Mutating a minibinder against V-type ATP synthase subunit F

The target was bacterial V-type ATP synthase subunit F: MKIAVIGPESGIIPFRAIGGDTYAVGEKPDEIVREVLGRDYGIVFITEDTINRLEDRKIIMETEINVVPIPGVGGETGFGRERIRELIKRAVGVDLGGEK

The starting binder was: SKAAIAWMARLIEYVKEDMKEFEKYEKDPENPKGLFFFPFFGPDKENKKEIFKIMYKIFKAVYEKLAAAQ

Modelled complex:
């Protein structure tokens, strides 16, 4: 299985230790993310700050590749909980609301 | 570096917690409390256990390589 990691350089270099393909991005990650998701990866890790900088988040929401948000080095966000709420809304067509 | 090693240890801990919490999610998918990763922005829900196992193996492998190089 091939893996890719997309994010700021400091947050992706460790994955090179296991032969992962790393893609450093800055303020406009859309083109690189779109290109990576068009390649033959089994799983793509994307830092949460990179996801927040996407102009078109449909790139990662509509892909058939396994995309996993990860916290950046030294930080953590609530991105996973928000993602779960969005998945439930798409699956059942309602906003279940509240804490999850 | 120390920060990268600590980061990998945190990711390993999170995926281990999610593997345990995912069993609860399978029984009640409309109320998925406590997951740190919901592993994808993709359509395939049936492979989530396998994705968590793959994530664990990857993070552990990175962690072990970083620790050995220290």
């Amino acid at each position: 299985m091939k893996i890719a990691v997309i994010g700021p350089e400091s947050g992706i270099i460790p994955f090179r230790a296991i032969g992962g393909d790393t893609y450093a991005v800055g303020e406009k990650p859309d083109e690189i993310v779109r290109e990576v998701l068009g390649r033959d990866y089994g799983i793509v890790f994307i830092t949460e700050d990179t996801i927040n900088r996407l102009e078109d988040r449909k790139i990662i929401m509509e892909t058939e590749i396994n995309v996993v948000p990860i916290p950046g080095v030294g930080g953590e966000t609530g991105f996973g909980r928000e993602r779960i709420r969005e998945l439930i809304k798409r699956a059942v067509g309602v906003d279940l609301g509240g804490e999850k | 570096s120390k920060a990268a090693i600590a980061w990998m240890a945190r990711l390993i801990e999170y995926v281990k917690e999610d593997m345990k919490e995912f069993e609860k999610y399978e029984k009640d998918p409309e109320n998925p409390k406590g997951l740190f990763f919901f592993p994808f922005f993709g359509p395939d829900k049936e492979n989530k256990k396998e994705i968590f196992k793959i994530m664990y193996k990857i993070f552990k492998a990175v962690y072990e390589k970083l620790a050995a190089a220290q």

Every structure here was predicted, and every verdict on binding was computed from those structures rather than measured.

The first step put proline in place of the binder's Lys33, a loop residue that grazed the target's Glu99. One would expect this variant to bind about as tightly as the starting design, which remained the incumbent, the best so far. Proline only brushed the target's Gly97, suggesting a peripheral position.

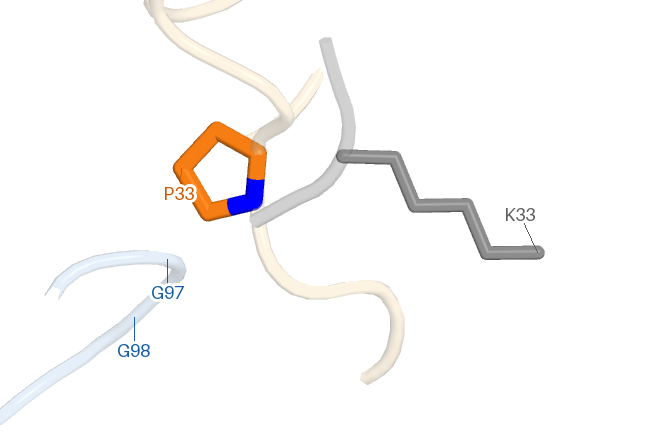
Proline (orange) in place of Lys33 (gray) near the target's Gly97 and Gly98 (blue), with the old binder laid onto the new pose. These views use one predicted model apiece and draw its polar contacts as dashes; a bond that most other predictions lack is treated as absent in the text.

Next came methionine in place of Pro32, which had no steady contact, and phenylalanine in place of Leu66, which met the target's Pro14 from the second helix. Predicted binding was worse than the incumbent's. Phe66 added the target's Ala17, but the binder shifted and its Phe41 lost packing against the target's Ile60, Met61 and Val67, probably a poor trade.

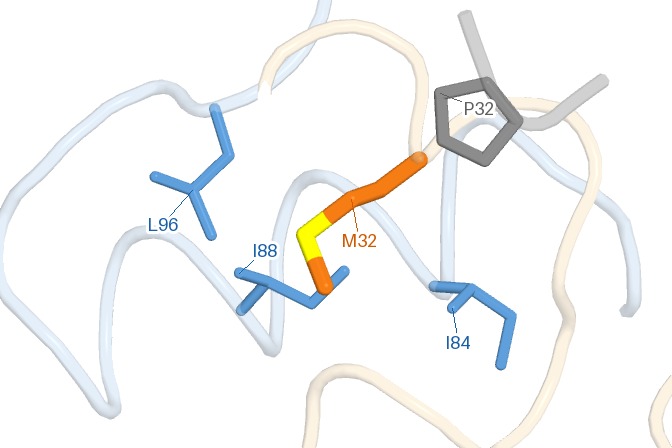
Methionine in place of Pro32, with the target's Ile84, Ile88 and Leu96.

Methionine then went in place of Phe36, a loop residue skimming the target's Gly80 and Arg81. Computed affinity stood level with the incumbent's, and the mutation was dropped. Met36 also skimmed Arg81, so the ring seemed dispensable.

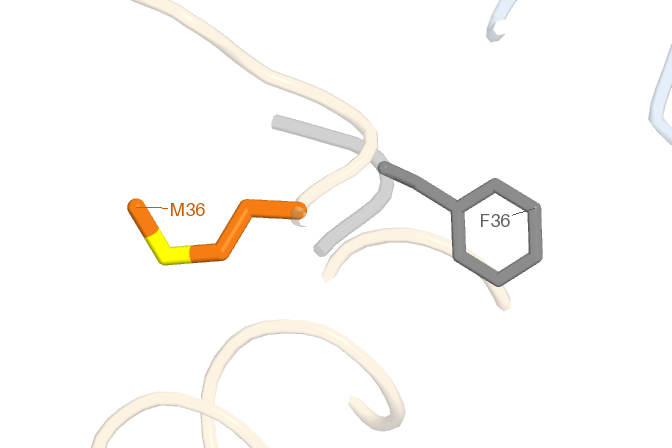
Methionine in place of Phe36, with no target residue close enough to draw.

Another loop step put tyrosine in place of Phe38, which lay against the target's Ile84, and arginine in place of Lys45, which had no lasting partner. The pair was predicted to be neutral and was not kept. Tyr38 only grazed the target's Ile84 and Ile88, and Arg45 stayed free, hinting that the original packing mattered little.

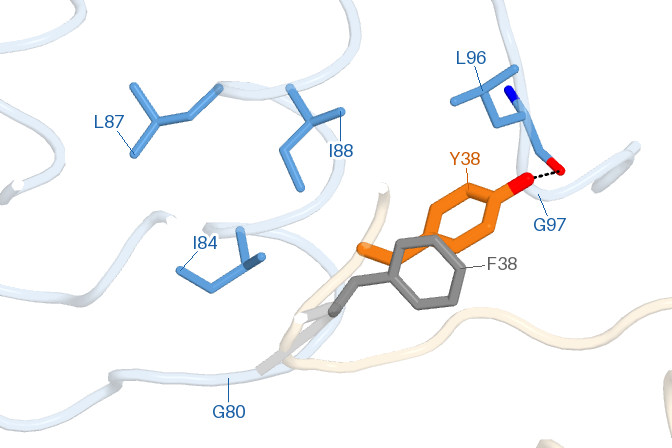
Tyrosine in place of Phe38, near the target's Ile84, Leu87 and Ile88.

Three mutations followed: histidine in place of Ala4 and tyrosine in place of Trp7 on the first helix, and tyrosine in place of Ile58 on the second. On the target, Ala4 had brushed Pro14, Trp7 had covered Gly11, Phe15 and Ile70 through Val73, and Ile58 had met Ile3, Phe15, Ile18 and Phe45. This variant was expected to bind more tightly and became the incumbent. In a shifted pose, His4 packed against the target's Ile13 and Pro14, Tyr7 preserved a hydrogen bond to the target's Pro71 backbone, and Tyr58 kept isoleucine's partners. Larger side chains at 4 and 58 may have filled space better, though this step could not apportion credit.

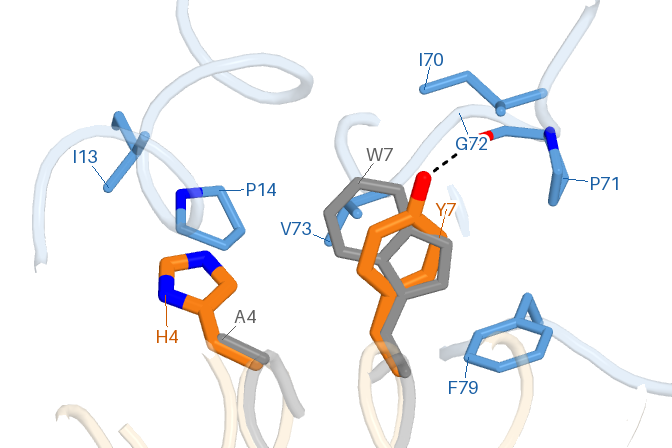
Tyrosine in place of Trp7 and histidine in place of Ala4, with the target's Ile13, Pro14 and Pro71.

On the second helix, leucine went in place of Ile51, which touched the target's Met1, Ile43 and Asn66, and isoleucine in place of Met55, which touched its Phe45 and Val68. Modelled binding was better, and both mutations were carried forward. Leu51 kept the same partners, Ile55 gave up Val68, and the binder's loop gained packing against the target's Ile51, Asn66 and Ile84. Together the reshaped side chains may have let the loop settle closer.

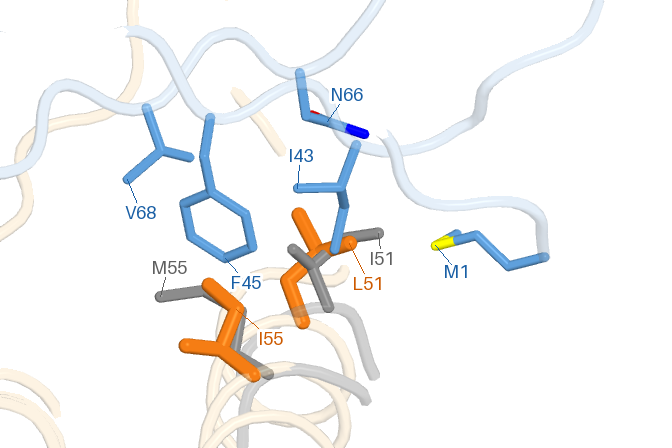
Leucine in place of Ile51 and isoleucine in place of Met55, with the target's Met1, Ile43, Phe45 and Asn66.

Histidine was tried in place of Phe36, now brushing the target's Phe79 and Gly80. Predicted affinity stood below the incumbent's. His36 held no steady contact. Since methionine had been tolerated earlier, this position may prefer a hydrophobic side chain.

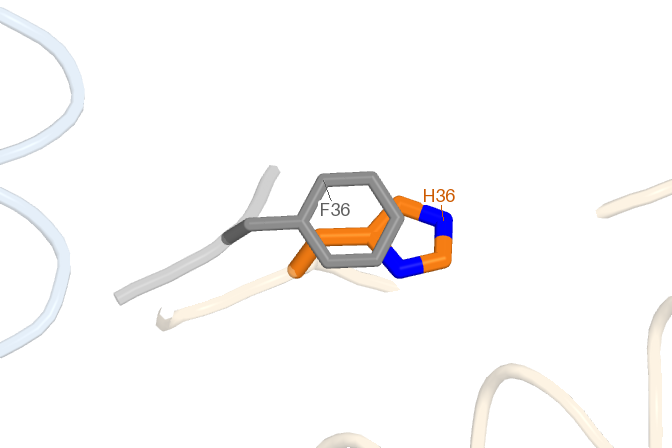
Histidine in place of Phe36, with no target residue within drawing range.

Methionine went in place of Phe38, which by then rested on the target's Val68 and Ile70. This was a predicted gain for binding and gave a new incumbent. Met38 only skimmed the target's Val68 through Ile70, so the contacts did not explain the gain.

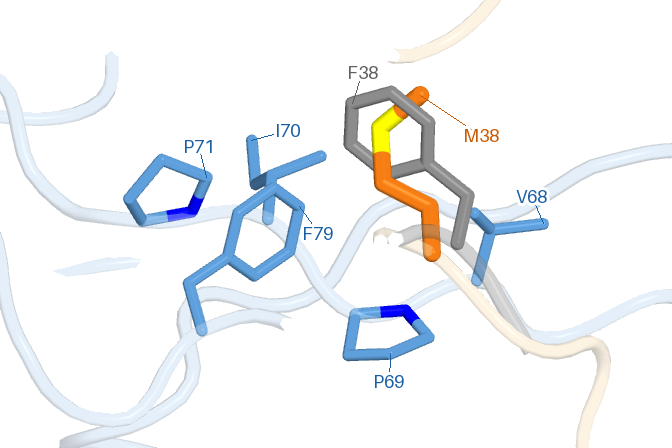
Methionine in place of Phe38, beside the target's Val68, Pro69 and Ile70.

The next step put isoleucine back in place of Tyr58, which sat against the target's Ile3, Phe15, Ile18 and Phe45. One would expect this variant to bind far more weakly than the incumbent. Ile58 missed Ile18, and the binder's Tyr7 lost the target's Pro14 and Phe15. The ring probably filled this hydrophobic patch and helped seat the first helix too.

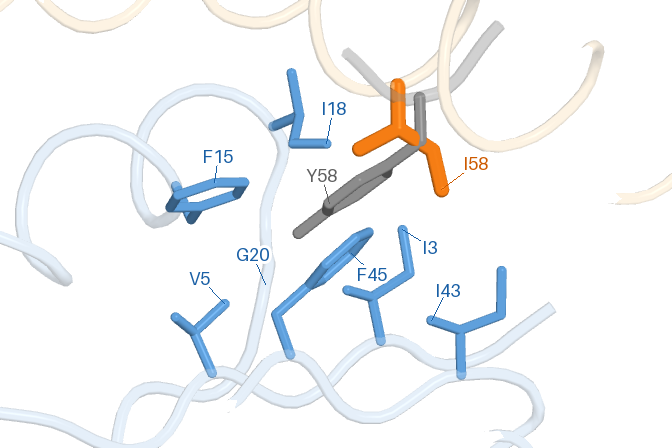
Isoleucine in place of Tyr58, among the target's Ile3, Phe15, Ile18 and Phe45.

Phenylalanine went in place of Pro43, a loop residue lightly touching the target's Met61 and Thr63. Computed binding was worse. Phe43 found no stable partner, and the binder's Phe40 lost the target's Asn66. Proline's restricted backbone may have helped shape the loop.

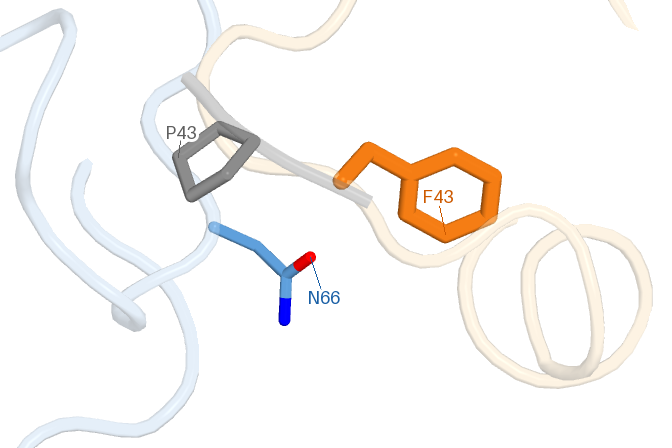
Phenylalanine in place of Pro43, with the target's Asn66.

Then came glutamate in place of Ala3, which had no regular contact, and valine in place of Phe40, which lay on the target's strand at Asn66 and Val68. Modelled affinity fell below the incumbent's. Glu3 reached the target's Val73 and Val40 kept both partners, but the target's Arg83 lost its salt bridge to the binder's Glu21 and its hydrogen bond to the binder's Leu35 backbone. Losing those polar links may have outweighed the new packing.

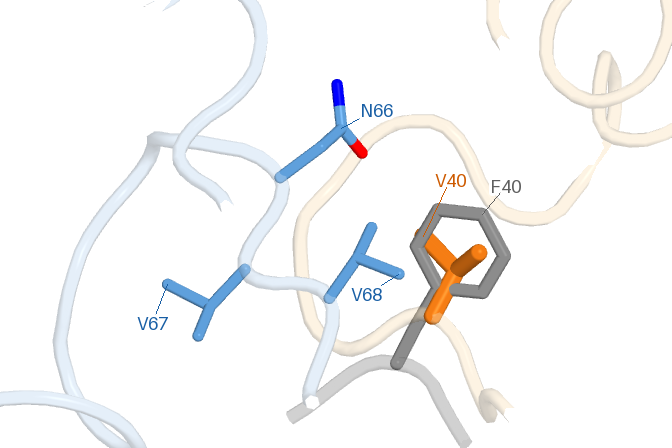
Valine in place of Phe40, against the target's Asn66, Val67 and Val68.

Alanine went in place of Tyr14, which leaned on the target's Pro71 from the first helix. This was a large predicted loss. Ala14 made no steady contact, the pose moved, and both polar links to the target's Arg83 disappeared. Aromatic rings pack well against proline, and this one probably braced the binder.

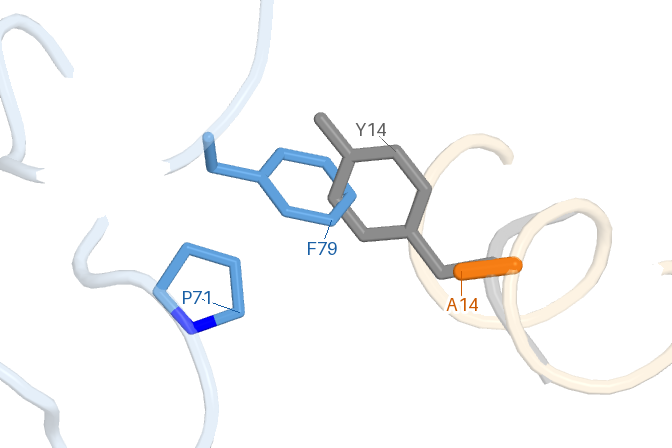
Alanine in place of Tyr14, with the target's Pro71 and Phe79.

Another step combined proline in place of Lys33, now clear of the target, with valine in place of Phe40, on the target's Asn66 and Val68. The variant was expected to bind more weakly. Neither position changed partners, yet the pose shifted and the links to the target's Arg83 broke. Recurrence made valine the likelier cause, though it was never tested alone.

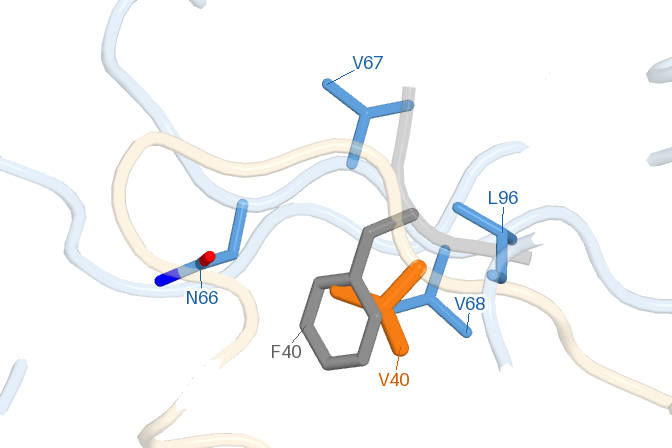
Valine in place of Phe40, with the target's Asn66 through Val68 and Leu96.

Tryptophan went in place of both Tyr14, on the target's Pro71, and Ile54, on its Met1 and Ile43. Predicted binding was far worse than the incumbent's. Trp14 kept Pro71, while Trp54 traded the target's Ile43 for Ile3, and the binder shifted and lost links to the target's Arg83. Either bulky ring may have been too large.

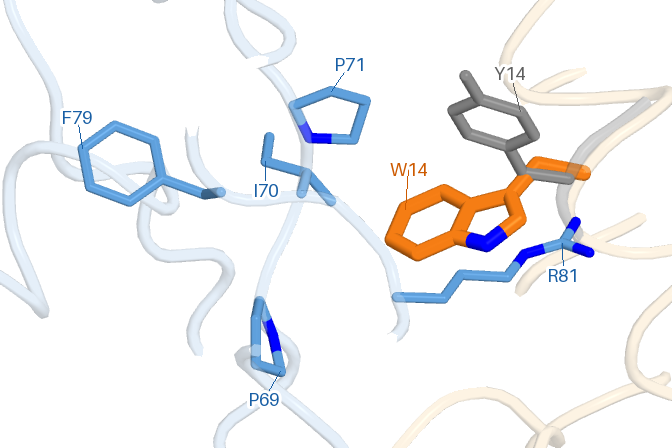
Tryptophan in place of Tyr14, near the target's Pro71, Phe79 and Arg81.

Proline was tried in place of Gly42, which grazed the target's Ile60 and Met61. Computed affinity stood below the incumbent's. Pro42 packed against Met61 and the binder's Lys45 gained a hydrogen bond to the target's Glu64 backbone, but the links to the target's Arg83 went. The loop may have needed glycine's flexibility.

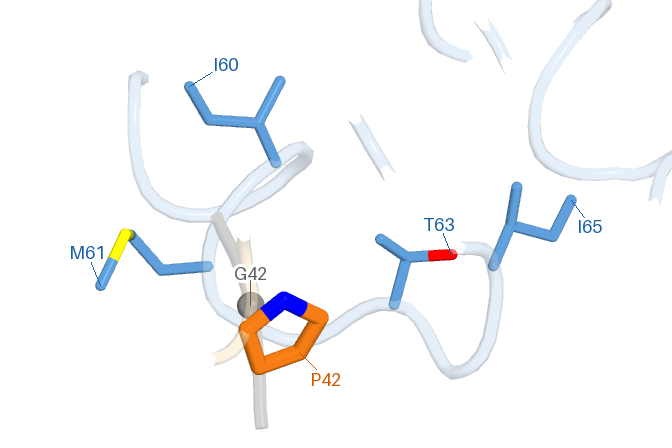
Proline in place of Gly42, beside the target's Ile60 and Met61.

Asparagine in place of Gly34, which had no steady partner, came with isoleucine in place of Tyr58, on the patch around the target's Phe15. The pair was a large modelled loss. Asn34 stayed free, Ile58 missed the target's Ile18, and the binder's Tyr7 slipped off the target's Pro14 and Phe15. Removing Tyr58 was probably explanation enough.

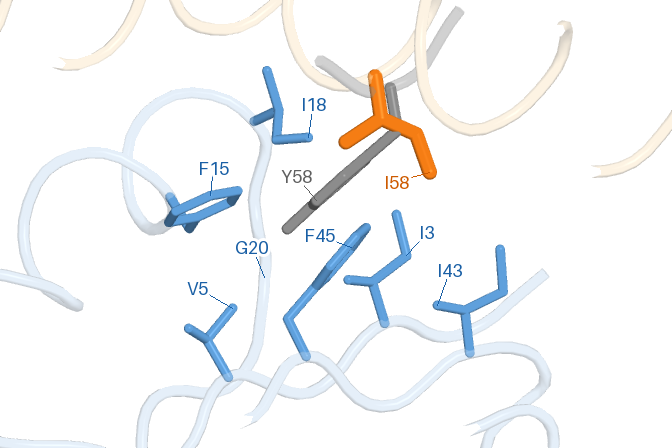
Isoleucine in place of Tyr58, facing the target's Phe15, Ile18 and Phe45.

The loop then received arginine in place of Pro39, tyrosine in place of Phe41 and phenylalanine in place of Lys45. On the target, Pro39 had touched Pro69 and Lys45 had touched Asn66, while Phe41 had nestled among Ile51, Ile60, Met61, Val67 and Pro69, hydrogen bonding backbone to backbone with Val67. One would expect far weaker binding from this variant. As the pose shifted, Arg39 hydrogen bonded to the target's Met61 backbone, Phe45 lost contact, and Tyr41 met only the target's Val68. That greasy pocket may have disfavored a hydroxyl, though no mutation was isolated.

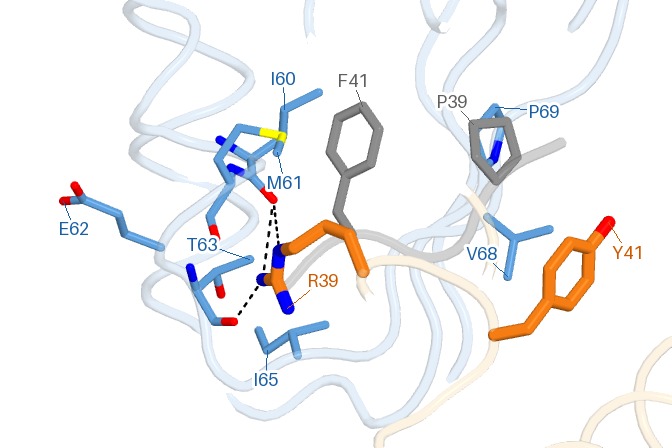
Tyrosine in place of Phe41 and arginine in place of Pro39, with the target's Ile60, Met61, Val68 and Pro69.

Lysine in place of Ala9 and asparagine in place of Asp28, both off the interface, accompanied isoleucine in place of Tyr58, which covered the target's Ile18 and its neighbors. Modelled binding was far worse. Lys9 and Asn28 found no partners, while Ile58 again missed Ile18, pointing once more to the absent ring.

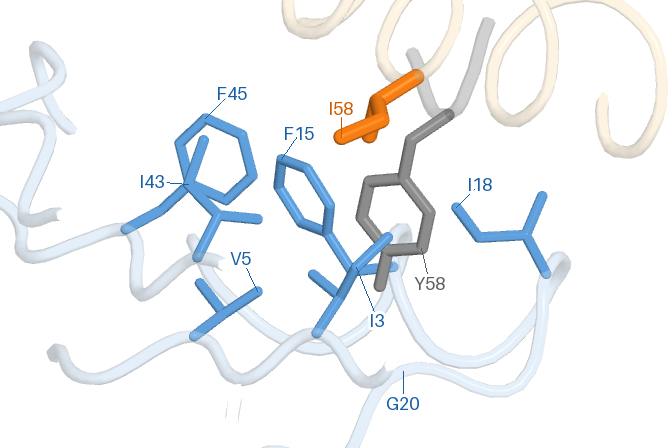
Isoleucine in place of Tyr58, with the target's Ile3, Phe15 and Ile18.

A further step put alanine in place of Phe40, isoleucine in place of Leu51 and valine in place of Ala61. On the target, Phe40 had covered Asn66 and Val68, Leu51 had met Met1, Ile43 and Asn66, and Ala61 had brushed Ile18. Predicted affinity stood far below the incumbent's. The binder's Ala40 only grazed the target's Val67, its Ile51 lost the target's Met1, and its Val61 had no lasting contact. Thinner packing probably contributed, along with a shifted pose and broken links to the target's Arg83.

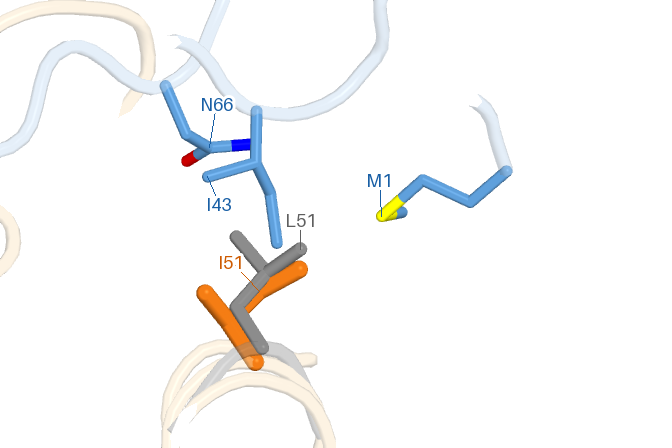
Isoleucine in place of Leu51, with the target's Met1, Ile43 and Asn66.

The best design overall carried His4, Tyr7, Met38, Leu51, Ile55 and Tyr58, and was predicted to bind far better than the start, with a confidently modelled interface: SKAHIAYMARLIEYVKEDMKEFEKYEKDPENPKGLFFMPFFGPDKENKKELFKIIYKYFKAVYEKLAAAQ

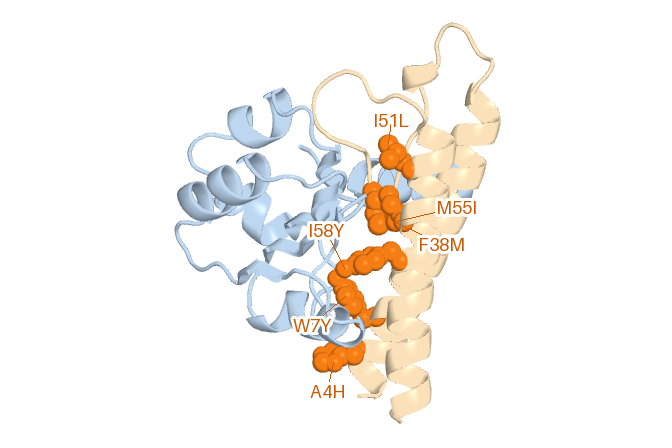
The final complex, with the target pale blue, the binder pale orange and side chains that differ from the start as orange spheres.

The predictions favored a largely hydrophobic binder face with well-placed rings. The clearest cases were Tyr58, on the target's Ile3, Phe15, Ile18 and Phe45, and Tyr14, on its Pro71. His4 and Tyr7 near the target's Pro14, and the aliphatic Leu51 and Ile55 on its strands, were favored as parts of combined steps. In the binder's loop, the models preferred methionine at 38, phenylalanines at 40 and 41, glycine at 42 and proline at 43, with Glu21 and the Leu35 backbone holding the target's Arg83.

The predictions argued against shrinking the binder's Tyr58 or Tyr14 and against histidine at 36. Less directly, they disfavored small residues at 40, tyrosine at 41 and paired tryptophans at 14 and 54. A new local contact was seldom worth having when it came at the cost of the Phe41 packing or the binder's hold on the target's Arg83.